# Nanobody mutations against a Helicobacter DUF493 domain-containing protein

Target, a DUF493 domain-containing protein from Helicobacter: MQHIEGKPDITYPCQWEYRIVGEKQHRIEEIVGDIMQKPYYLEVKNHSSGGRFVSMHLSTMVDSEEERNEIFSKLANHKEIKMVI

Starting nanobody, numbered sequentially: QVQLQESGGGLVQPGGSLRLSCAASGSDEKHYHMGWYRQTPGNQRELVATISSFGRTNYADSLKGRFTISRENAENTVYLQMNSLKPEDTAIYYCKYEFMLRGGPPQAYWGQGTQVTVSS

Folding the sequences together gives this model.
Amino acid sequence: MQHIEGKPDITYPCQWEYRIVGEKQHRIEEIVGDIMQKPYYLEVKNHSSGGRFVSMHLSTMVDSEEERNEIFSKLANHKEIKMVI
Amino acid sequence: QVQLQESGGGLVQPGGSLRLSCAASGSDEKHYHMGWYRQTPGNQRELVATISSFGRTNYADSLKGRFTISRENAENTVYLQMNSLKPEDTAIYYCKYEFMLRGGPPQAYWGQGTQVTVSS
Repeated sequence: MQHIEGKPDITYPCQWEYRIVGEKQHRIEEIVGDIMQKPYYLEVKNHSSGGRFVSMHLSTMVDSEEERNEIFSKLANHKEIKMVI
Repeated sequence: QVQLQESGGGLVQPGGSLRLSCAASGSDEKHYHMGWYRQTPGNQRELVATISSFGRTNYADSLKGRFTISRENAENTVYLQMNSLKPEDTAIYYCKYEFMLRGGPPQAYWGQGTQVTVSS
């Protein structure tokens, strides 16, 4: 069954946000800069207790589900990125 | 409002070199891209090269190896070194500054353009 009640359809283009967790802020910034070929906004949100990890939010306009997923995959598969949500 | 000051265009013989510069003022964005685009009559502006505020570069495939984009340590100034110039490089070259604010749409600013003419 492919029909799920209550699941919203996403209208593109839309603004999309990713939460990115890694150990070094400047490395996350460089990795995002290397992946993104269009304007984006990137900011620090949190540091973990103990300071080992930093959480950053990446916002950009995505033109399709395919682009949204491609950006996710490039971020999530990078060896220095611990998690992408 | 961001303002862009381009310079360095002119007339040059085939095989020659030019260095374009673009100084941006009126912005202190941390995450931005600057770049160069060029346009011939009747055509859309085409990418030449971009550089991010962190130094990552991107080039049009056909121009790789002949053109080099760089930026000044003081940031907000970028250069395009154009070597081995050919008649087909004749165009108006535009500087672009782009960024995105929290929650906002992408923002882009363009210079007025500088003419590069390659002719013997």

All structures here were predicted, and every verdict on binding was computed from their interfaces rather than measured.

## H33E and R102W

In the starting design, which served as the first template, H33 in CDR1 rested against target Y40. R102 in CDR3 lay on target Y41 and formed a salt bridge with E43, close to the like-charged K45.

With H33E and R102W, predicted binding weakened sharply. The mutant could not be placed reliably on the target. Putting a carboxylate against an aromatic ring and removing a salt bridge were both plausible causes.

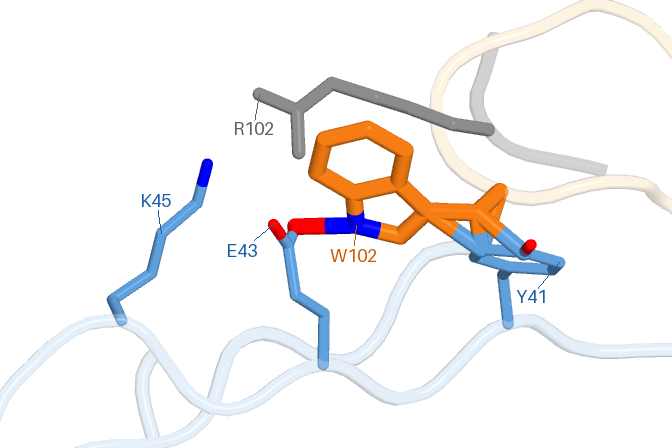
R102W near target Y41, E43 and K45, with the old side chain in gray, the new one in orange and target residues in blue. These views use one predicted model apiece and draw its polar contacts as dashes; the text counts only contacts that most of the models share.

## K30L, F54M, M100D and R102Y

Binder K30 formed a salt bridge with target E29, which F54 in CDR2 also touched. M100 sat among target Q15, P39, Y40, Y41, S59 and T60, and R102 paired with E43.

Should these four be adopted, the prediction ran, the target would be held far more weakly. No trustworthy pose emerged. Burying an aspartate in place of methionine was probably costly, but the groups forming the salt bridges to E29 and E43 were removed too.

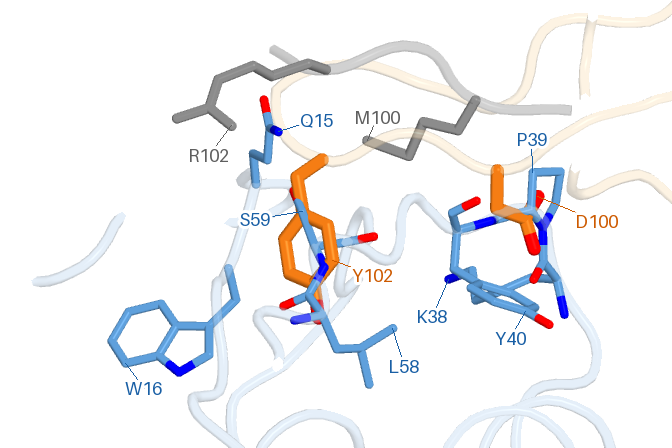
M100D and R102Y laid onto the template's pose, with target Q15, W16, K38, P39, Y40, L58 and S59.

## R56H and L101Y

R56 in CDR2 formed a salt bridge with target E30 but also lay near the positive R27. Binder L101 only grazed target Y41.

Introducing R56H and L101Y kept predicted affinity about level, so the template stayed. H56 brushed target G33, D34 and Q37, while Y101 remained marginal. Binder F54 gained contact with E30 and G33, and M100 lost Q15 and S59. Losing the salt bridge may have been offset by relief from the nearby positive charge.

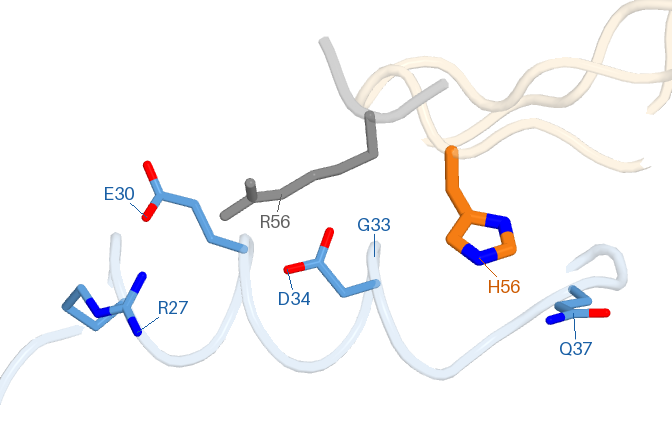
R56H with target R27, E30, G33, D34 and Q37.

## H33F

Binder H33 touched only Y40, at the end of a target loop running from M36 to Y40.

The predicted effect of H33F on affinity was beneficial, and this mutant became the template. F33 lay along target Q37, K38, P39 and Y40. As the only mutation, it earned the credit: a larger, nonpolar ring probably covered the proline and neighboring side-chain carbons better than imidazole had.

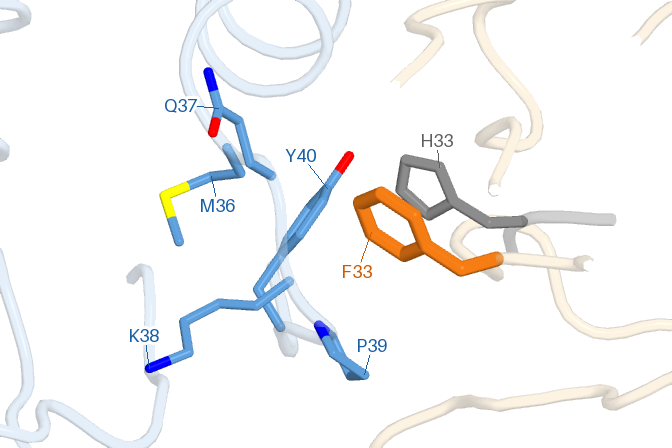
H33F beside target residues M36 to Y40.

## S52A, E98R, F99Y and L101A

Binder E98 rested on target P39. The other three were peripheral, with S52 skimming target G33, F99 skimming P39 and L101 skimming Y41.

As long as these mutations were included, the binder was expected to fall far behind the template. No dependable complex was modelled. The charge reversal at binder position 98, near the loop carrying target K38, was one suspect, though the other changes could have disturbed the binder's own loops.

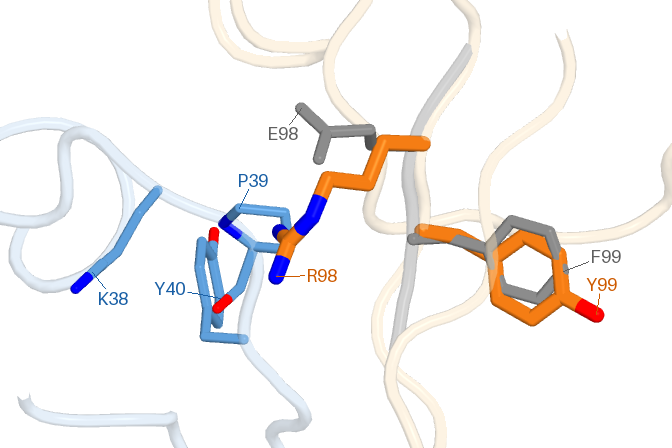
E98R and F99Y laid onto the template's pose, with target K38, P39 and Y40.

## F54H and L101S

In the template, binder F54 leaned on the target helix at E29, E30 and G33. L101 still hardly reached target Y41.

Bearing F54H and L101S, the binder was predicted to bind more strongly, and both were carried forward. H54 kept contact only with G33, S101 stayed marginal, and binder H31 lost its contact with target L42. These contacts did not explain the gain. Polar side chains may have suited the acidic helix and the interface rim better, but neither mutation was tested alone.

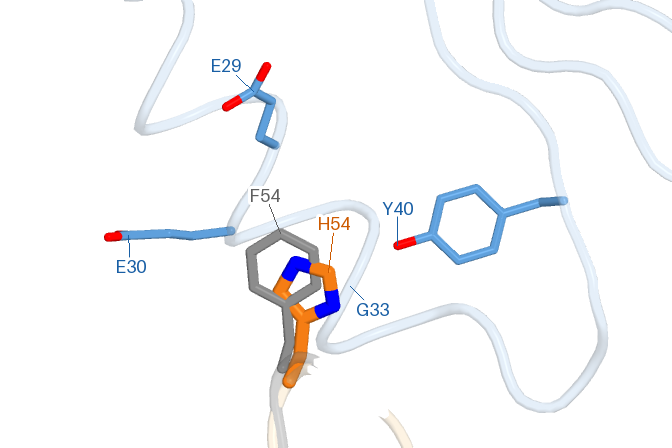
F54H with target E29, E30, G33 and Y40.

## R102T and P106R

Binder R102 lay across target Y41 to reach E43, while P106 sat against target P39 and M61.

With R102T and P106R, modelled binding dropped steeply. T102 touched Y41 and hydrogen-bonded to it, but the E43 salt bridge was gone. R106 retained P39 and lost M61. Threonine could not match arginine's reach or charge, and a flexible, charged residue was probably a poor substitute for proline on a nonpolar patch.

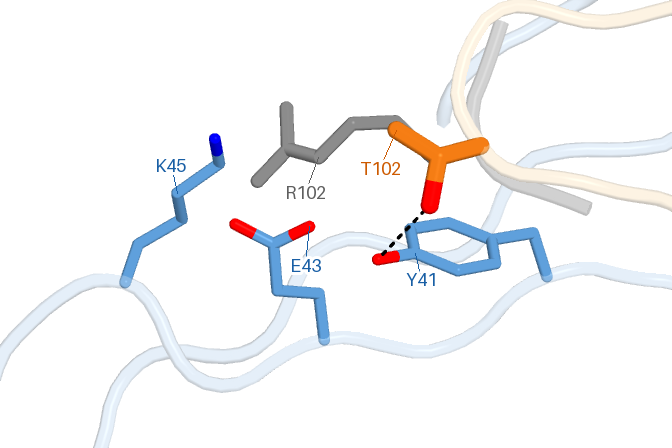
R102T with target Y41, E43 and K45.

## K30H and R102V

Both original residues formed salt bridges, binder K30 with target E29 and R102 with E43.

Should K30H and R102V be adopted, the target was expected to be held much more weakly. H30 made no lasting contact, and V102 kept only Y41. The lost charge pairs were the likely cause, although their separate shares were unknown.

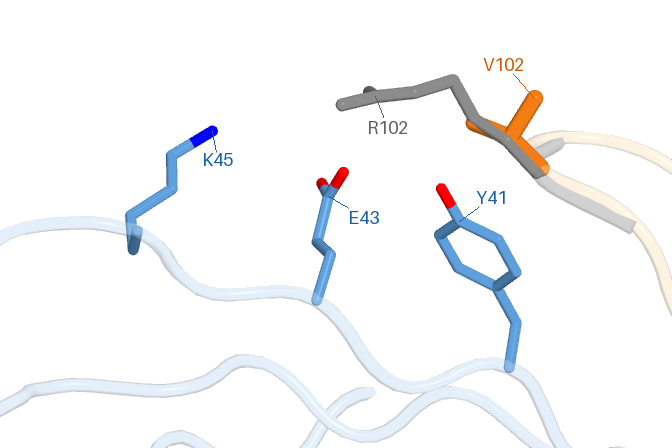
R102V with target Y41, E43 and K45.

## F33Y and P106I

Binder F33 covered the target loop from Q37 to Y40, and P106 touched target P39 and M61.

Introducing F33Y and P106I greatly lowered predicted affinity. Y33 kept the loop contacts and added hydrogen bonds to the backbone of target M36 and K38, while I106 touched the same partners as proline. The contacts alone did not account for the drop. The costs of burying a hydroxyl and loosening CDR3 were possible explanations.

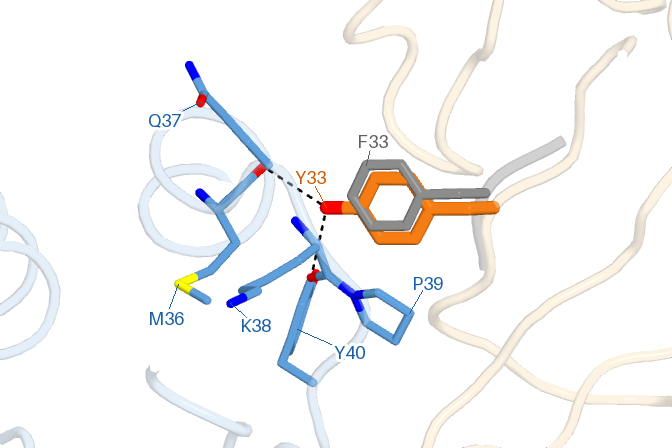
F33Y beside target residues M36 to Y40.

## R56N and G104A

By this point binder R56 hydrogen-bonded to the backbone of target D34 and lay against Q37. G104 in CDR3 just brushed target Q15.

Essentially no effect on affinity was expected from R56N and G104A, and neither was kept. N56 touched target D34 and hydrogen-bonded to the backbone of G33, D34 and M36, while the A104 backbone bonded to Q15. These bonds may simply have replaced bonds to water. As with histidine earlier, position 56 appeared not to need a positive charge.

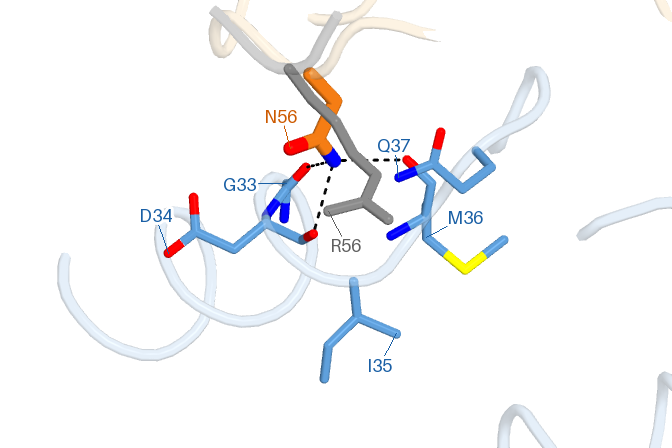
R56N beside target residues G33 to Q37.

## F33V and R102D

Binder F33 spanned target Q37 to Y40, and R102 supplied the positive partner for target E43.

As long as F33V and R102D were included, the binder was predicted to trail the template by a wide margin. V33 reached only K38 and P39. D102 still touched Y41 but put a negative charge beside E43. Reduced loop coverage and charge repulsion probably both contributed.

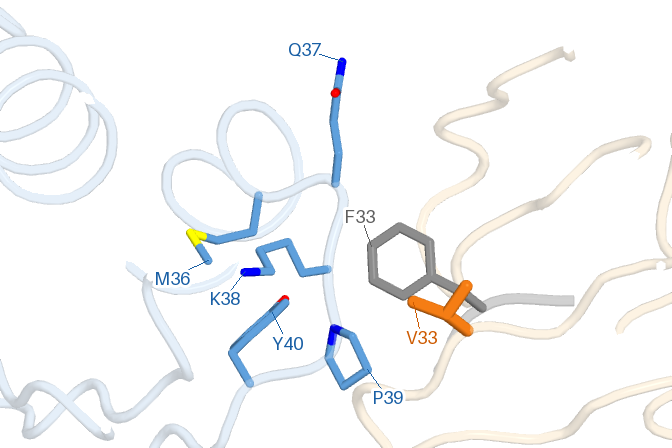
F33V beside target residues M36 to Y40.

## F99H and P106I

Binder F99 lay at the fringe of target P39, while P106 contacted both P39 and M61.

Bearing F99H and P106I, the binder was computed to bind less strongly. Both new residues kept their predecessors' contacts, and binder H31 regained target L42, so the interface offered no clear explanation. Proline's rigidity or phenylalanine's packing within the binder may have helped shape CDR3.

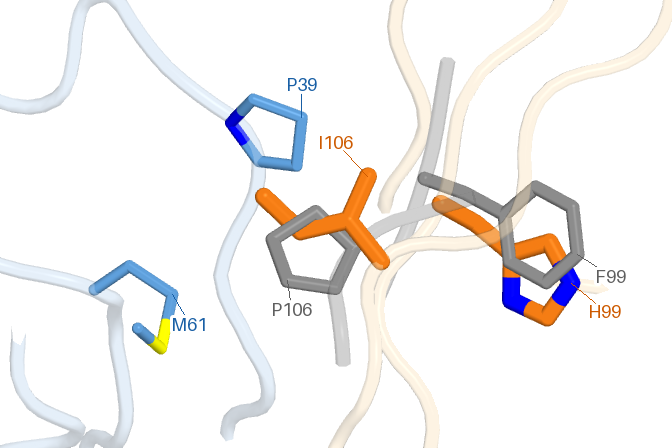
P106I and F99H with target P39 and M61.

## H54I and M100F

Binder H54 sat over target G33. M100 nestled among target Q15, P39, Y40, S59 and T60.

With H54I and M100F, predicted binding weakened greatly. I54 still touched G33, and F100 added Y41 and M61. Binder R102 gained a salt bridge to target E17, the G103 backbone bonded to Q15, and R56 traded packing against Q37 for D34. The added contacts did not explain the loss. A rigid ring may have fitted less comfortably than flexible methionine, or isoleucine may have suited the acidic helix poorly.

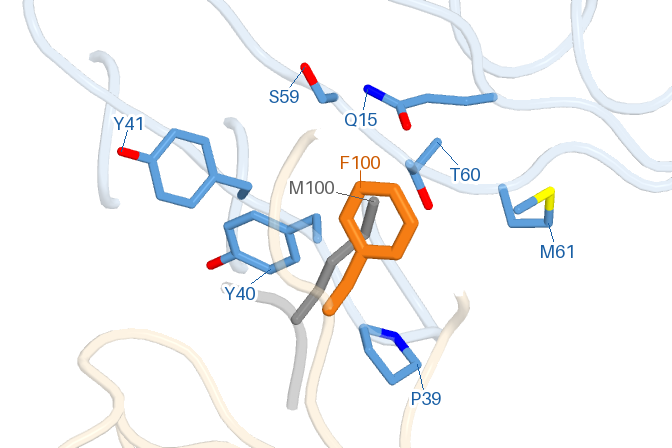
M100F with target Q15, P39, Y40, Y41, S59, T60 and M61.

## H31R, F33K, E98K and G103A

Binder H31 lay against target Y40 and hydrogen-bonded to it. F33 covered Q37 to Y40, E98 touched P39, and G103 grazed Q15.

Should this set be adopted, the target was predicted to be held far more loosely. No credible pose was found. The mutant crowded positive charges around the loop bearing target K38 and removed the ring at position 33, either of which could have disrupted docking.

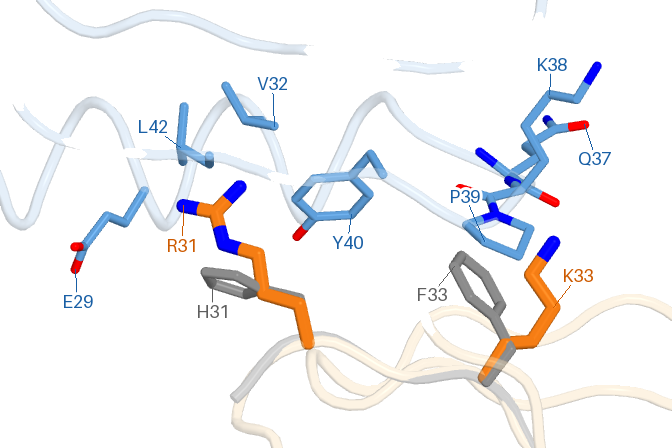
F33K and H31R laid onto the template's pose, with target E29, V32, Q37, K38, P39, Y40 and L42.

## H31Y, R56K, G104S and P105G

Binder H31 engaged target Y40, while R56 bonded to the D34 backbone and touched Q37. G104 scarcely met target Q15, and P105 had no steady partner.

Introducing these four mutations raised predicted affinity, and the mutant became the template. Y31 lay against target Y40 and L42 and hydrogen-bonded to E29. K56 kept arginine's interactions and also rested against D34. S104 made no stable contact, G105 brushed Q15, and M100 lost S59. Binder H54 now touched E30 and hydrogen-bonded to its backbone and to D34. Tyrosine's longer reach and closer engagement of the helix were plausible reasons, but no mutation was isolated.

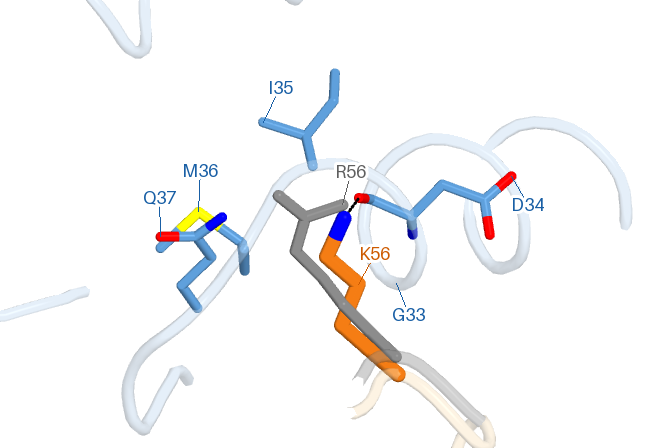
R56K beside target residues G33 to Q37.

## F33Y

In the updated template, binder F33 still lay along target Q37, K38, P39 and Y40.

The computed effect of F33Y on affinity was detrimental, so phenylalanine stayed. Y33 preserved those contacts and again hydrogen-bonded to the backbone of target M36 and K38. This time the hydroxyl was the only change, suggesting that its bonds did not repay the cost of shedding water or fitting against the loop.

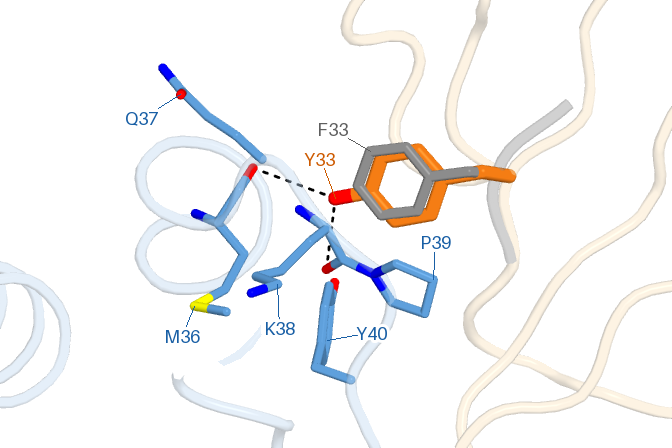
F33Y with target M36, Q37, K38, P39 and Y40.

## The best design and what the target wanted

The best design carried H31Y, H33F, F54H, R56K, L101S, G104S and P105G. It was predicted to bind far better than the starting nanobody, with a confidently modelled interface.

Final sequence: QVQLQESGGGLVQPGGSLRLSCAASGSDEKYYFMGWYRQTPGNQRELVATISSHGKTNYADSLKGRFTISRENAENTVYLQMNSLKPEDTAIYYCKYEFMSRGSGPQAYWGQGTQVTVSS

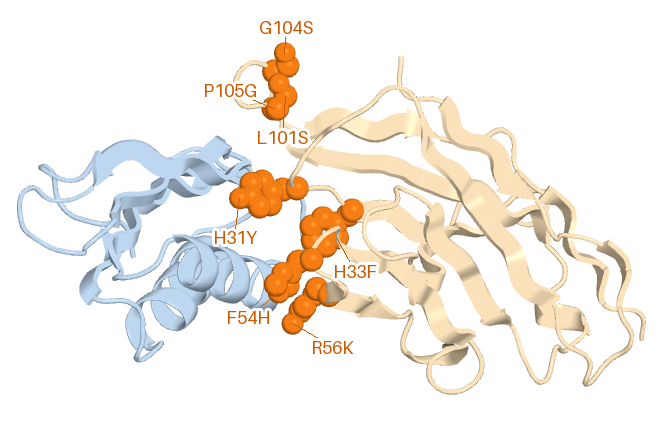
The final complex, with the target in pale blue, the binder in pale orange and side chains that differ from the start as orange spheres.

The predictions favored a nonpolar center over the target's P39 and Y40. The clearest evidence was at binder position 33, where phenylalanine beat both histidine and tyrosine in single mutants. In the best design, flexible M100 reached from that loop to the target's strands, P106 covered M61, E98 touched P39, and Y31 linked Y40 and L42 to E29.

Around that center, the predictions favored positive partners for the target's glutamates, with binder K30 facing E29 and R102 facing E43. Every mutant lacking R102 fared far worse, although each carried other changes. Polar H54 and K56 suited the target helix around E30 to D34, while binder positions 56, 101 and 104 seemed fairly tolerant.

The predictions argued against a hydroxyl on the ring at binder position 33. With less certainty, since these came in combinations, they also disfavored small or charged residues there, positive charge at 98, aspartate or phenylalanine at 100, and replacing P106. Extra hydrogen bonds or contacts were not enough by themselves to improve predicted binding.